# Fitting a helical minibinder to a YggU family protein

An arginine on a strand near the target's N-terminus stands out in this site, with the starting binder's second helix, third helix and connecting loop all gathered around it. The target is a YggU family protein from Aspergillaceae, and the binder has 80 residues. All structures and outcomes described here come from computation, and none has been measured.

Target sequence: MTTPPILRLIPAVSPKSRVASQLPRRYSLQITCNVKPNASNNREGIVNISADRVSVCVAAVPRNGEANAAASRIVAQAFKVPKSDVEVIRGLKSRDKILSIANLEIGSQSEADFIQQAHERLRKALI

Starting binder: MSFEERFEELMRRYREAPPDEKLLDEMYYELQRMARYVQRHPMSPEANRVQELIERLLEVIRRAVPEIERREKEEKKRNQ

Predicted starting complex, target first:
Amino acid sequence: MTTPPILRLIPAVSPKSRVASQLPRRYSLQITCNVKPNASNNREGIVNISADRVSVCVAAVPRNGEANAAASRIVAQAFKVPKSDVEVIRGLKSRDKILSIANLEIGSQSEADFIQQAHERLRKALI
Amino acid sequence: MSFEERFEELMRRYREAPPDEKLLDEMYYELQRMARYVQRHPMSPEANRVQELIERLLEVIRRAVPEIERREKEEKKRNQ
């Protein structure tokens, strides 16, 4: 069994009339994360990027809402997107989580080029 | 029909004839189905394969859209 990739770029598609055919404009990015609670405040952030996950440390206690909100904030800061666009979609009560960034526009880039750019943003955010 | 079977049917139709708006609409519909699957089941054993199909279908759509637009532009010129 292959492990999930750490990043997936998924088009936001709605059925449209056949009149206005366009390439998808909006995407979501799923990020496979491990979230470690109870870090000190000055050690919050992305602390490791492995082949299969992004490790995120948060100062919040390991209560469902608090750690999830902190992880979402850290990811939003790394990608320079609104926090409201980032949510935990899997693993709400687990350290192993999937975070999703909605409403991304990739412009004229290929999906692969955007994924490469996303990896670079994660690396730049490493503390 | 499995995601793979539906994808292969769309690719067969793409290879057999120039793409049209009907085929493109069906590709978008299938893209939506696959995208919803991966969003709802990111941890399933099939999610990686479905994501690969999403990526392949996007490549096909990227080629098909300009072709359809070019043909429509050429048809308008001939009708003037």
């Amino acid at each position: 069994m292959t492990t999930p990739p750490i990043l997936r770029l998924i088009p936001a598609v709605s059925p449209k009339s056949r009149v206005a055919s366009q390439l998808p404009r909006r995407y979501s990015l799923q990020i496979t994360c491990n979230v470690k609670p109870n870090a000190s405040n000055n050690r919050e952030g992305i602390v490791n990027i492995s082949a299969d996950r992004v490790s995120v440390c948060v100062a919040a206690v390991p209560r469902n809402g608090e750690a999830n909100a902190a992880a979402s904030r850290i990811v939003a800061q790394a990608f320079k997107v609104p926090k409201s666009d980032v949510e935990v979609i899997r693993g709400l009560k687990s350290r192993d989580k999937i975070l999703s960034i909605a409403n991304l526009e990739i412009g004229s880039q290929s999906e692969a080029d955007f994924i490469q750019q996303a990896h670079e943003r994660l690396r730049k955010a490493l503390i | 029909m499995s995601f793979e079977e539906r994808f292969e049917e769309l690719m067969r139709r793409y290879r057999e004839a120039p793409p049209d708006e009907k085929l493109l609409d069906e590709m978008y519909y299938e893209l939506q189905r696959m995208a919803r699957y991966v969003q709802r089941h990111p941890m399933s054993p099939e999610a990686n394969r479905v994501q690969e199909l999403i990526e392949r279908l996007l490549e096909v759509i990227r080629r098909a859209v300009p072709e359809i637009e070019r043909r429509e532009k050429e048809e308008k010129k001939r009708n003037q």

That arginine is the target's R8. Its strand continues through I10 and P11 into a long loop that includes V13, P15, R18, S21, L23 and P24. The target's R90 and I98 lie beside the binder's connecting loop, and its E111 meets helix 3.

Each variant carries swaps in the binder and is compared with the parent, the best design up to that point. Because swaps come in pairs, an outcome belongs to both.

## Q32E and Q51D

The first variant models Q32E with Q51D, and the pair appears to impair predicted binding severely. In the parent, Q32 on helix 2 hydrogen-bonds to the backbone of the target's V13, while Q51 on helix 3 rests against target R8 and bonds to the L9 backbone. The variant cannot be placed reliably on the target. Amides can donate hydrogen bonds and carboxylates normally cannot, which may matter at either position.

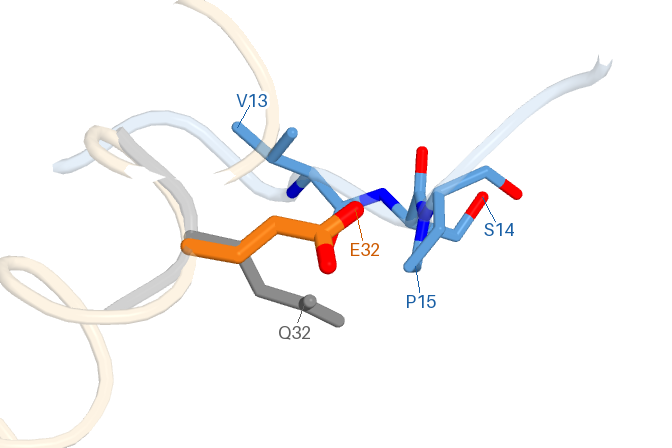
Q32E overlaid on the parent's pose near target V13, S14 and P15, with the old side chain gray, the new one orange and target residues blue. Throughout, dashed lines are the polar contacts of just the one model drawn; the text goes by what most predictions agree on, which may be fewer bonds.

## Q32L and R40Q

Q32L with R40Q seems to leave predicted affinity intact. L32 gives up the hydrogen bond but still lies against the target's V13 and P15, suggesting that a nonpolar side chain can serve here. Position 40, at the end of helix 2, bonds to target R90 through its own backbone, and glutamine preserves that link. The parent is retained.

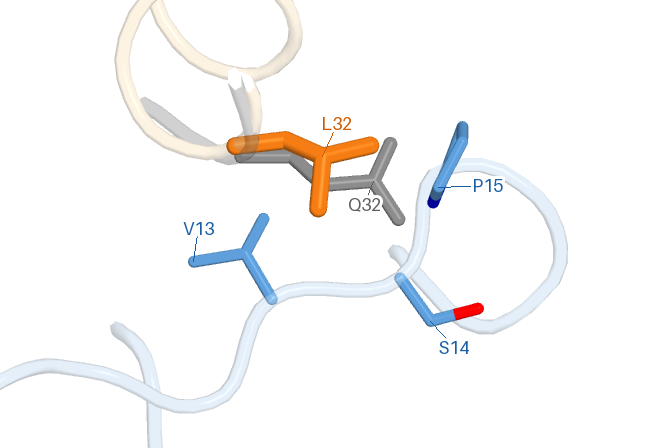
Q32L beside the target's V13, S14 and P15.

## A47S and N48D

The binder with A47S and N48D is predicted to underperform the parent by a wide margin. Both residues lie on helix 3, where A47 only grazes the target's R8 and N48 hydrogen-bonds to R8 and the T3 backbone. Aspartate might look like a natural partner for arginine, yet no dependable complex emerges. The loss of asparagine's donor group is one possible cause.

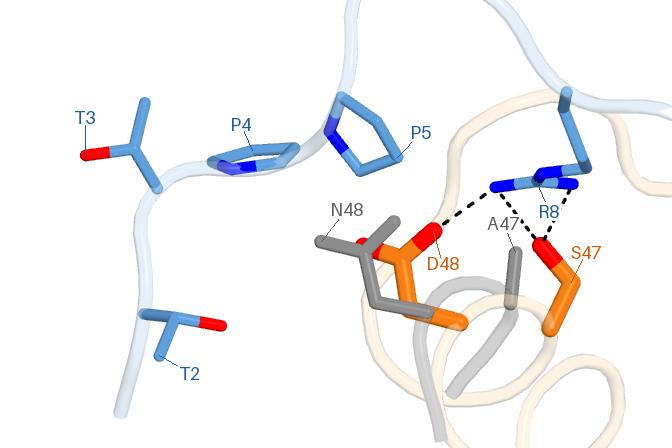
N48D and A47S near the target's T3, P4, P5 and R8.

## Q32K and M43P

With Q32K and M43P, computed affinity is seemingly far lower than the parent's. The binder's loop residue M43 had leaned on target I98, and Q32 on V13 and P15; the variant's position is now uncertain. Proline may distort the loop, or lysine may bring charge to a largely nonpolar patch.

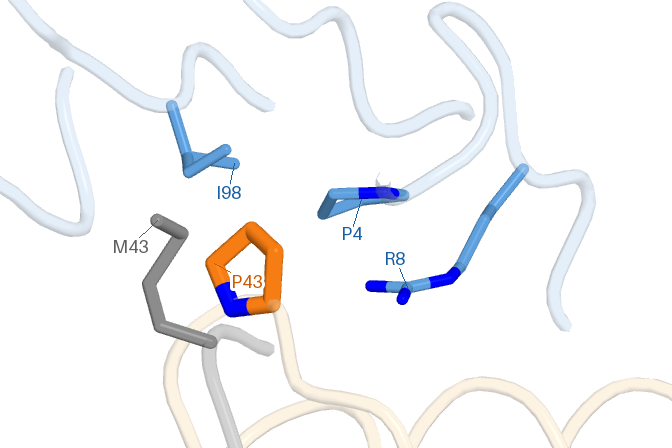
M43P overlaid on the parent's pose near the target's P4, R8 and I98.

## E21D and A47M

The computed verdict on E21D with A47M is that they strongly destabilize binding. The parent's E21, on helix 2, hydrogen-bonds to target S21, and aspartate has a shorter reach. Methionine at 47 adds bulk next to target R8. Either could be responsible, but the model offers no trustworthy arrangement to inspect.

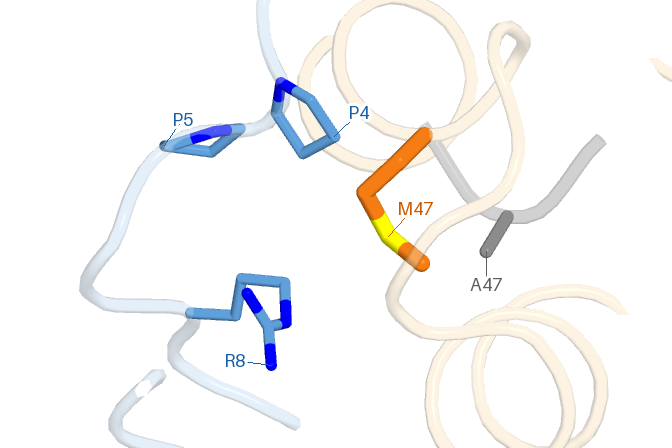
A47M near the target's P4, P5 and R8.

## R40E and N48G

Modeled next are R40E and N48G, which appear to weaken predicted binding greatly and leave the docking unresolved. Glycine removes the side chain that bonded to the target's T3 and R8, and tends to loosen a helix. R40E reverses a charge, although the parent's bond from this position to target R90 uses only the binder's backbone.

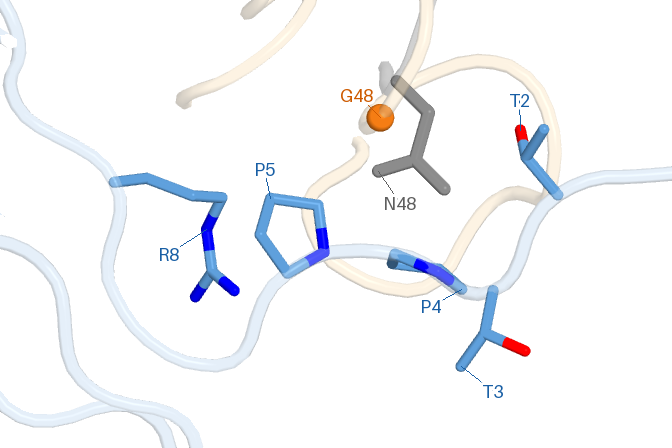
N48G near the target's T3, P4, P5 and R8.

## E9R and Y28W

E9R together with Y28W seems to enhance predicted affinity. Position 9, on helix 1, has no lasting target contact in either form. On helix 2, Y28 had touched the target's V13 and P24 and bonded to the Q22 backbone. W28 keeps V13 and P24, spreads across R18, Q22 and L23, and bonds to the S14 backbone instead.

The broad indole plausibly fills the curve of this target loop better, though a contribution from E9R cannot be excluded. Both swaps pass into the new parent.

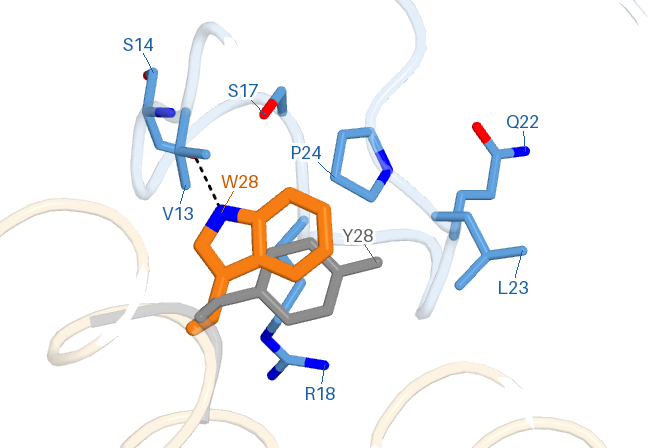
Y28W among the target's V13, S14, R18, Q22, L23 and P24.

## R62Y and V65L

The binder carrying R62Y and V65L is expected to bind much less well than the parent. On helix 3, R62's salt bridge to target E111 gives way to a tyrosine hydrogen bond and contact with L23. Position 65 shifts from target S21 to Q22. Elsewhere, the binder's E21 and W28 lose target R18, and its L58 loses P11, suggesting that the disturbance spreads beyond the broken ion pair.

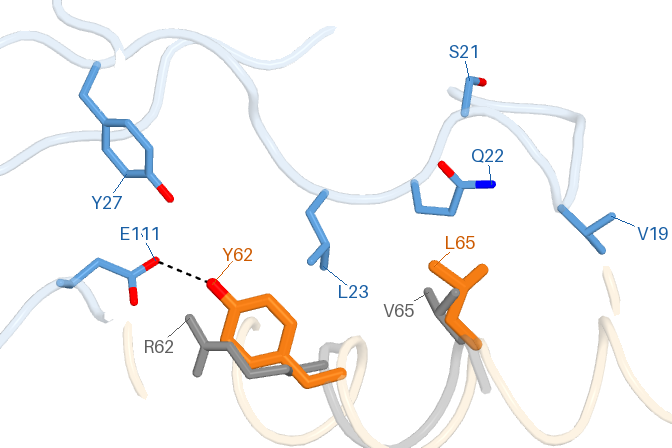
R62Y and V65L near the target's S21, Q22, L23 and E111.

## N48D and L58R

Predicted affinity for the N48D and L58R variant is far below the parent's, with no convincing fit to the target. N48 had touched target P4 and bonded to R8. L58, midway along helix 3, had nestled against target P11, P24 and E111. Arginine could in principle pair with E111, but a charge probably sits poorly between the prolines.

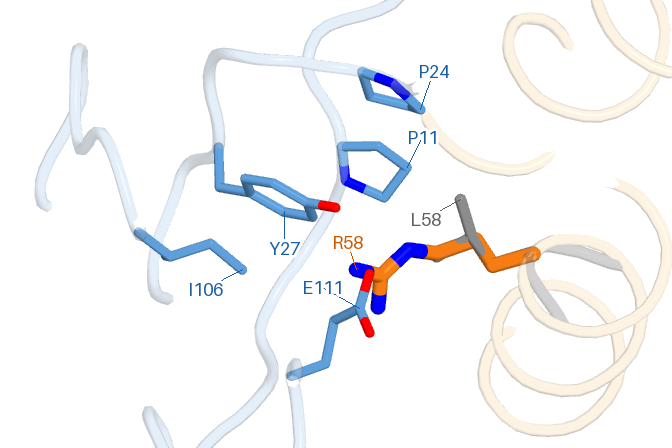
L58R overlaid on the parent's pose near the target's P11, P24, Y27 and E111.

## P42F and L58F

For P42F with L58F, the prediction is strongly destabilizing for binding, and the binder finds no well-defined position. The parent's P42 rests on target R90 and I98 while its backbone bonds to R8. Phenylalanine removes proline's restraint on this loop and may be too large. At 58, it may also fit the target's P11 and P24 less neatly than leucine does.

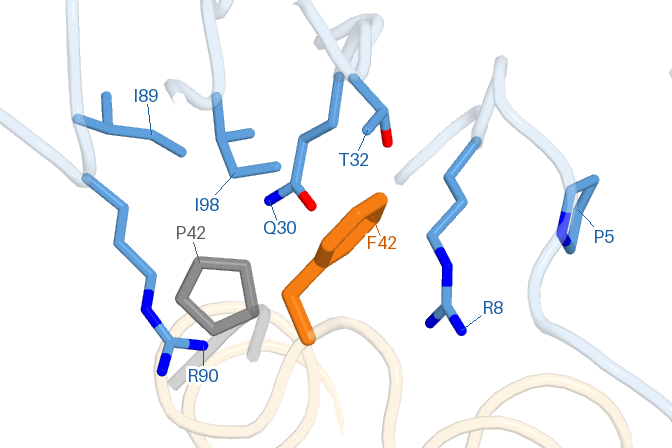
P42F near the target's R8, I89, R90 and I98.

## W28M and V38S

Here the model contains W28M and V38S, and binding appears impaired in the prediction. M28 merely brushes the target's V13 and P24, losing tryptophan's wide coverage and its bond to S14. On helix 2, S38 keeps the backbone bond to target Q30 and the contact with I10, but lets go of R8. The binder's E21 also loses its salt bridge to target R18. Reduced nonpolar contact is a likely explanation.

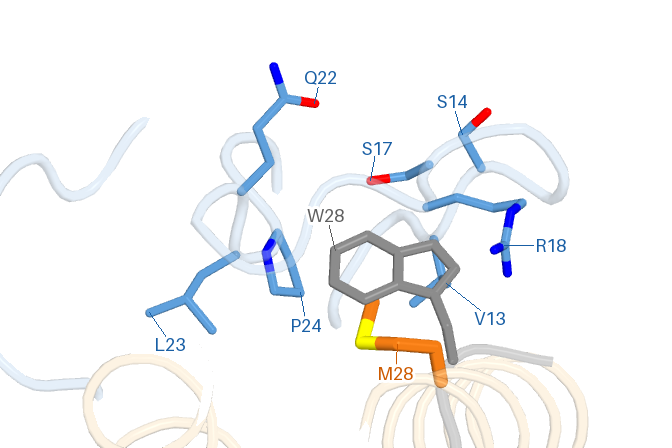
W28M among the target's V13, S14, R18, L23 and P24.

## Q32H and E69L

Q32H plus E69L seems to raise computed affinity. H32 preserves glutamine's bond to the target's V13 backbone and its contacts with V13 and P15, while adding S14. Farther along helix 3, L69 settles against target S21, which glutamate had hardly reached. The binder's E21 gains contacts with target A20 and the S21 backbone, and its Y29 meets P15.

Together these changes suggest a closer grip on the long loop. This variant becomes the parent.

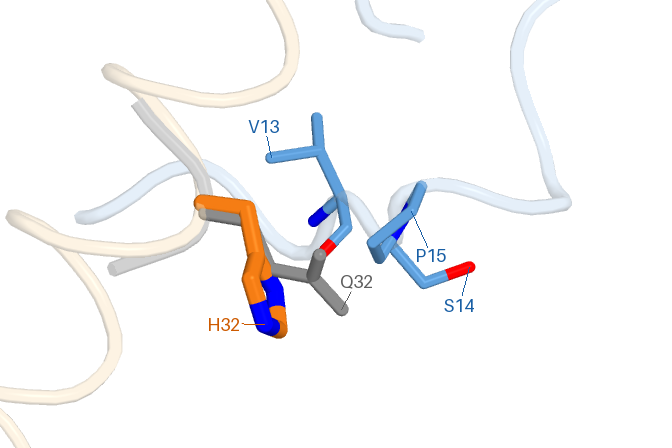
Q32H beside the target's V13, S14 and P15.

## I54M and V65F

The binder with I54M and V65F is predicted to roughly match the parent. On helix 3, M54 adds target I10 to the existing P11 contact, and F65 touches target S21 and L23 just as valine did. The binder's Q39, M43 and N48 gain contacts, but its E21 loses target A20 and S21. Gains and losses may cancel, and neither swap is kept.

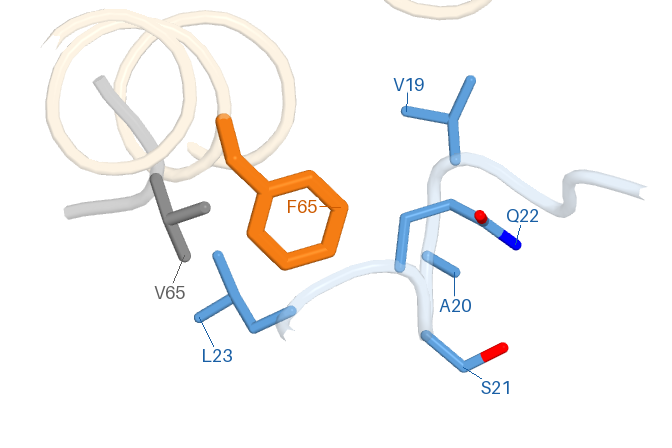
V65F near the target's A20, S21, Q22 and L23.

## L58Y and L69I

Seemingly, L58Y with L69I brings predicted affinity far below the parent's, and no credible complex forms in the model. Tyrosine puts a ring and a hydroxyl where leucine had fitted against target P11, P24 and E111. Isoleucine, branched close to the backbone, suits a helix less well than the leucine that touched target S21. Either change of shape could contribute.

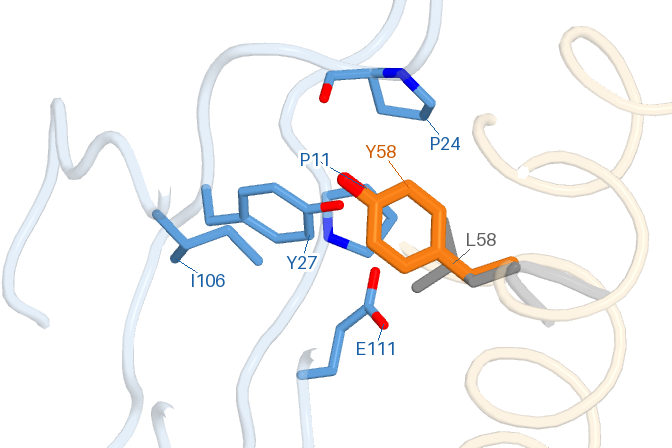
L58Y overlaid on the parent's pose near the target's P11, P24, Y27 and E111.

## W28F and L58F

The modeled verdict on W28F with L58F is destabilizing for binding. F28 retains the target's L23 and P24 and reaches S17, but loses V13 and R18; without a ring NH, it cannot bond to S14. F58 stays against target P11 and P24 and exchanges E111 for Y27, so a ring can be accommodated there. The binder's E21 loses its bonds to target R18 and S21, suggesting a looser hold on the loop.

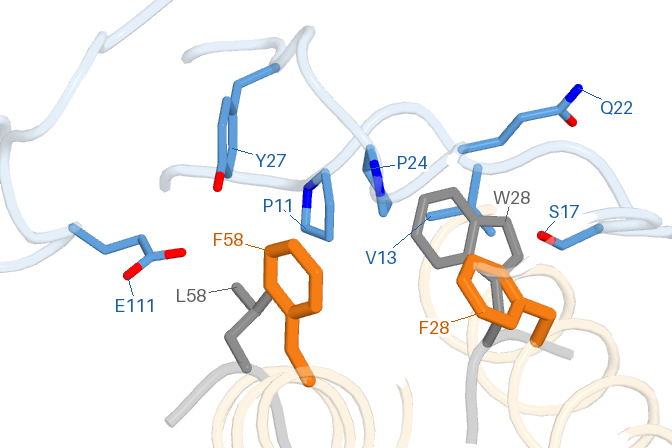
W28F and L58F near the target's P11, V13, S17, P24, Y27 and E111.

## Q39I and P66I

What is modeled now is Q39I with P66I, and predicted binding appears enhanced. Near the end of helix 2, I39 lies against the target's I10, as glutamine did. Position 66 has no persistent target contact before or after, so the contacts alone do not explain the gain. Isoleucine may be a better nonpolar partner for I10, and removing a proline may steady helix 3. Both swaps are carried forward.

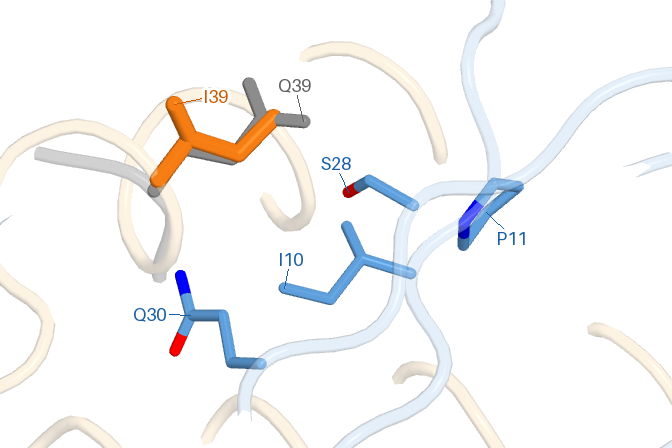
Q39I near the target's I10, P11, S28 and Q30.

## N48V and Q51I

N48V with Q51I seems to diminish predicted affinity sharply, leaving the binder's placement in doubt. In the parent, N48 touches target P4 and P5 and bonds to R8, while Q51 lies along R8 and bonds to the L9 backbone. Neither replacement side chain can hydrogen-bond, which probably leaves polar groups on this strand without partners.

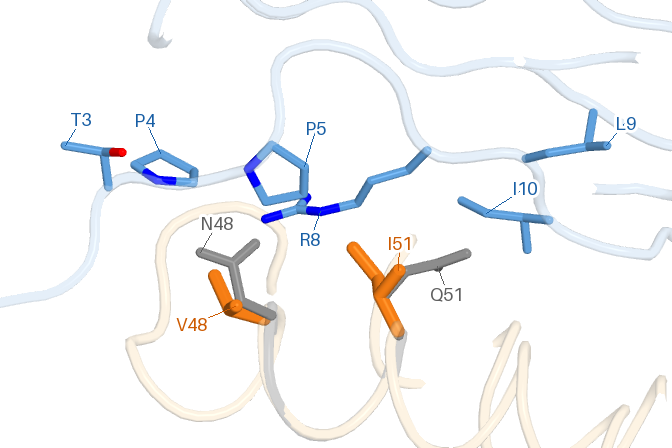
N48V and Q51I overlaid on the parent's pose near the target's P4, P5, R8 and L9.

## The resulting design

The best design overall combines E9R, Y28W, Q32H, Q39I, P66I and E69L. It is predicted to bind far better than the starting binder, with a confidently modeled interface.

Final binder: MSFEERFERLMRRYREAPPDEKLLDEMWYELHRMARYVIRHPMSPEANRVQELIERLLEVIRRAVIEILRREKEEKKRNQ

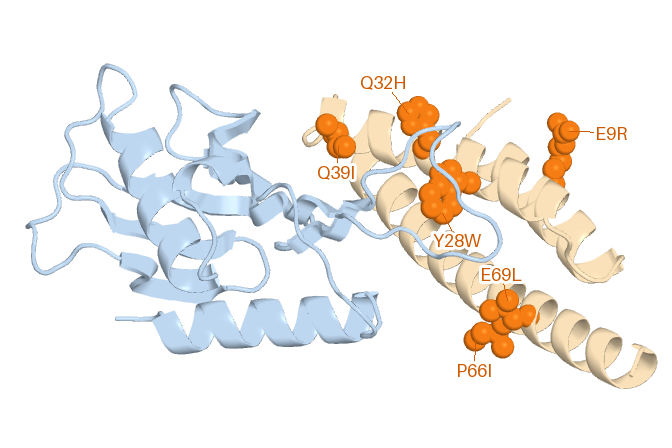
The final complex, with the target pale blue, the binder pale orange and side chains that differ from the start shown as orange spheres.

## What this target wants

Along the target's long loop, the predictions favor a broad ring with a hydrogen-bond donor at binder position 28, where variants with tryptophan fare better than those with methionine or phenylalanine. At 32 they favor histidine against target V13 and P15, and tolerate glutamine or leucine. The binder's E21 and D25 pair with target R18, and L69 covers S21.

Around target R8, the predictions favor keeping the binder's amides N48 and Q51, a small A47, and the loop residues P42 and M43. The target's I10, P11 and P24 suit aliphatic partners: V38 and I39 against I10, L31 and I54 against P11, and L58 between the prolines. The binder's R62 supplies the countercharge for target E111.

The predictions disfavor variants with glutamate or lysine at 32, a ring or charge at 58, tyrosine at 62, or any of the replacements tried at 47, 48 and 51. Since each of these swaps travels with another, the recurring patterns at 28, 48 and 58 are the firmest guides.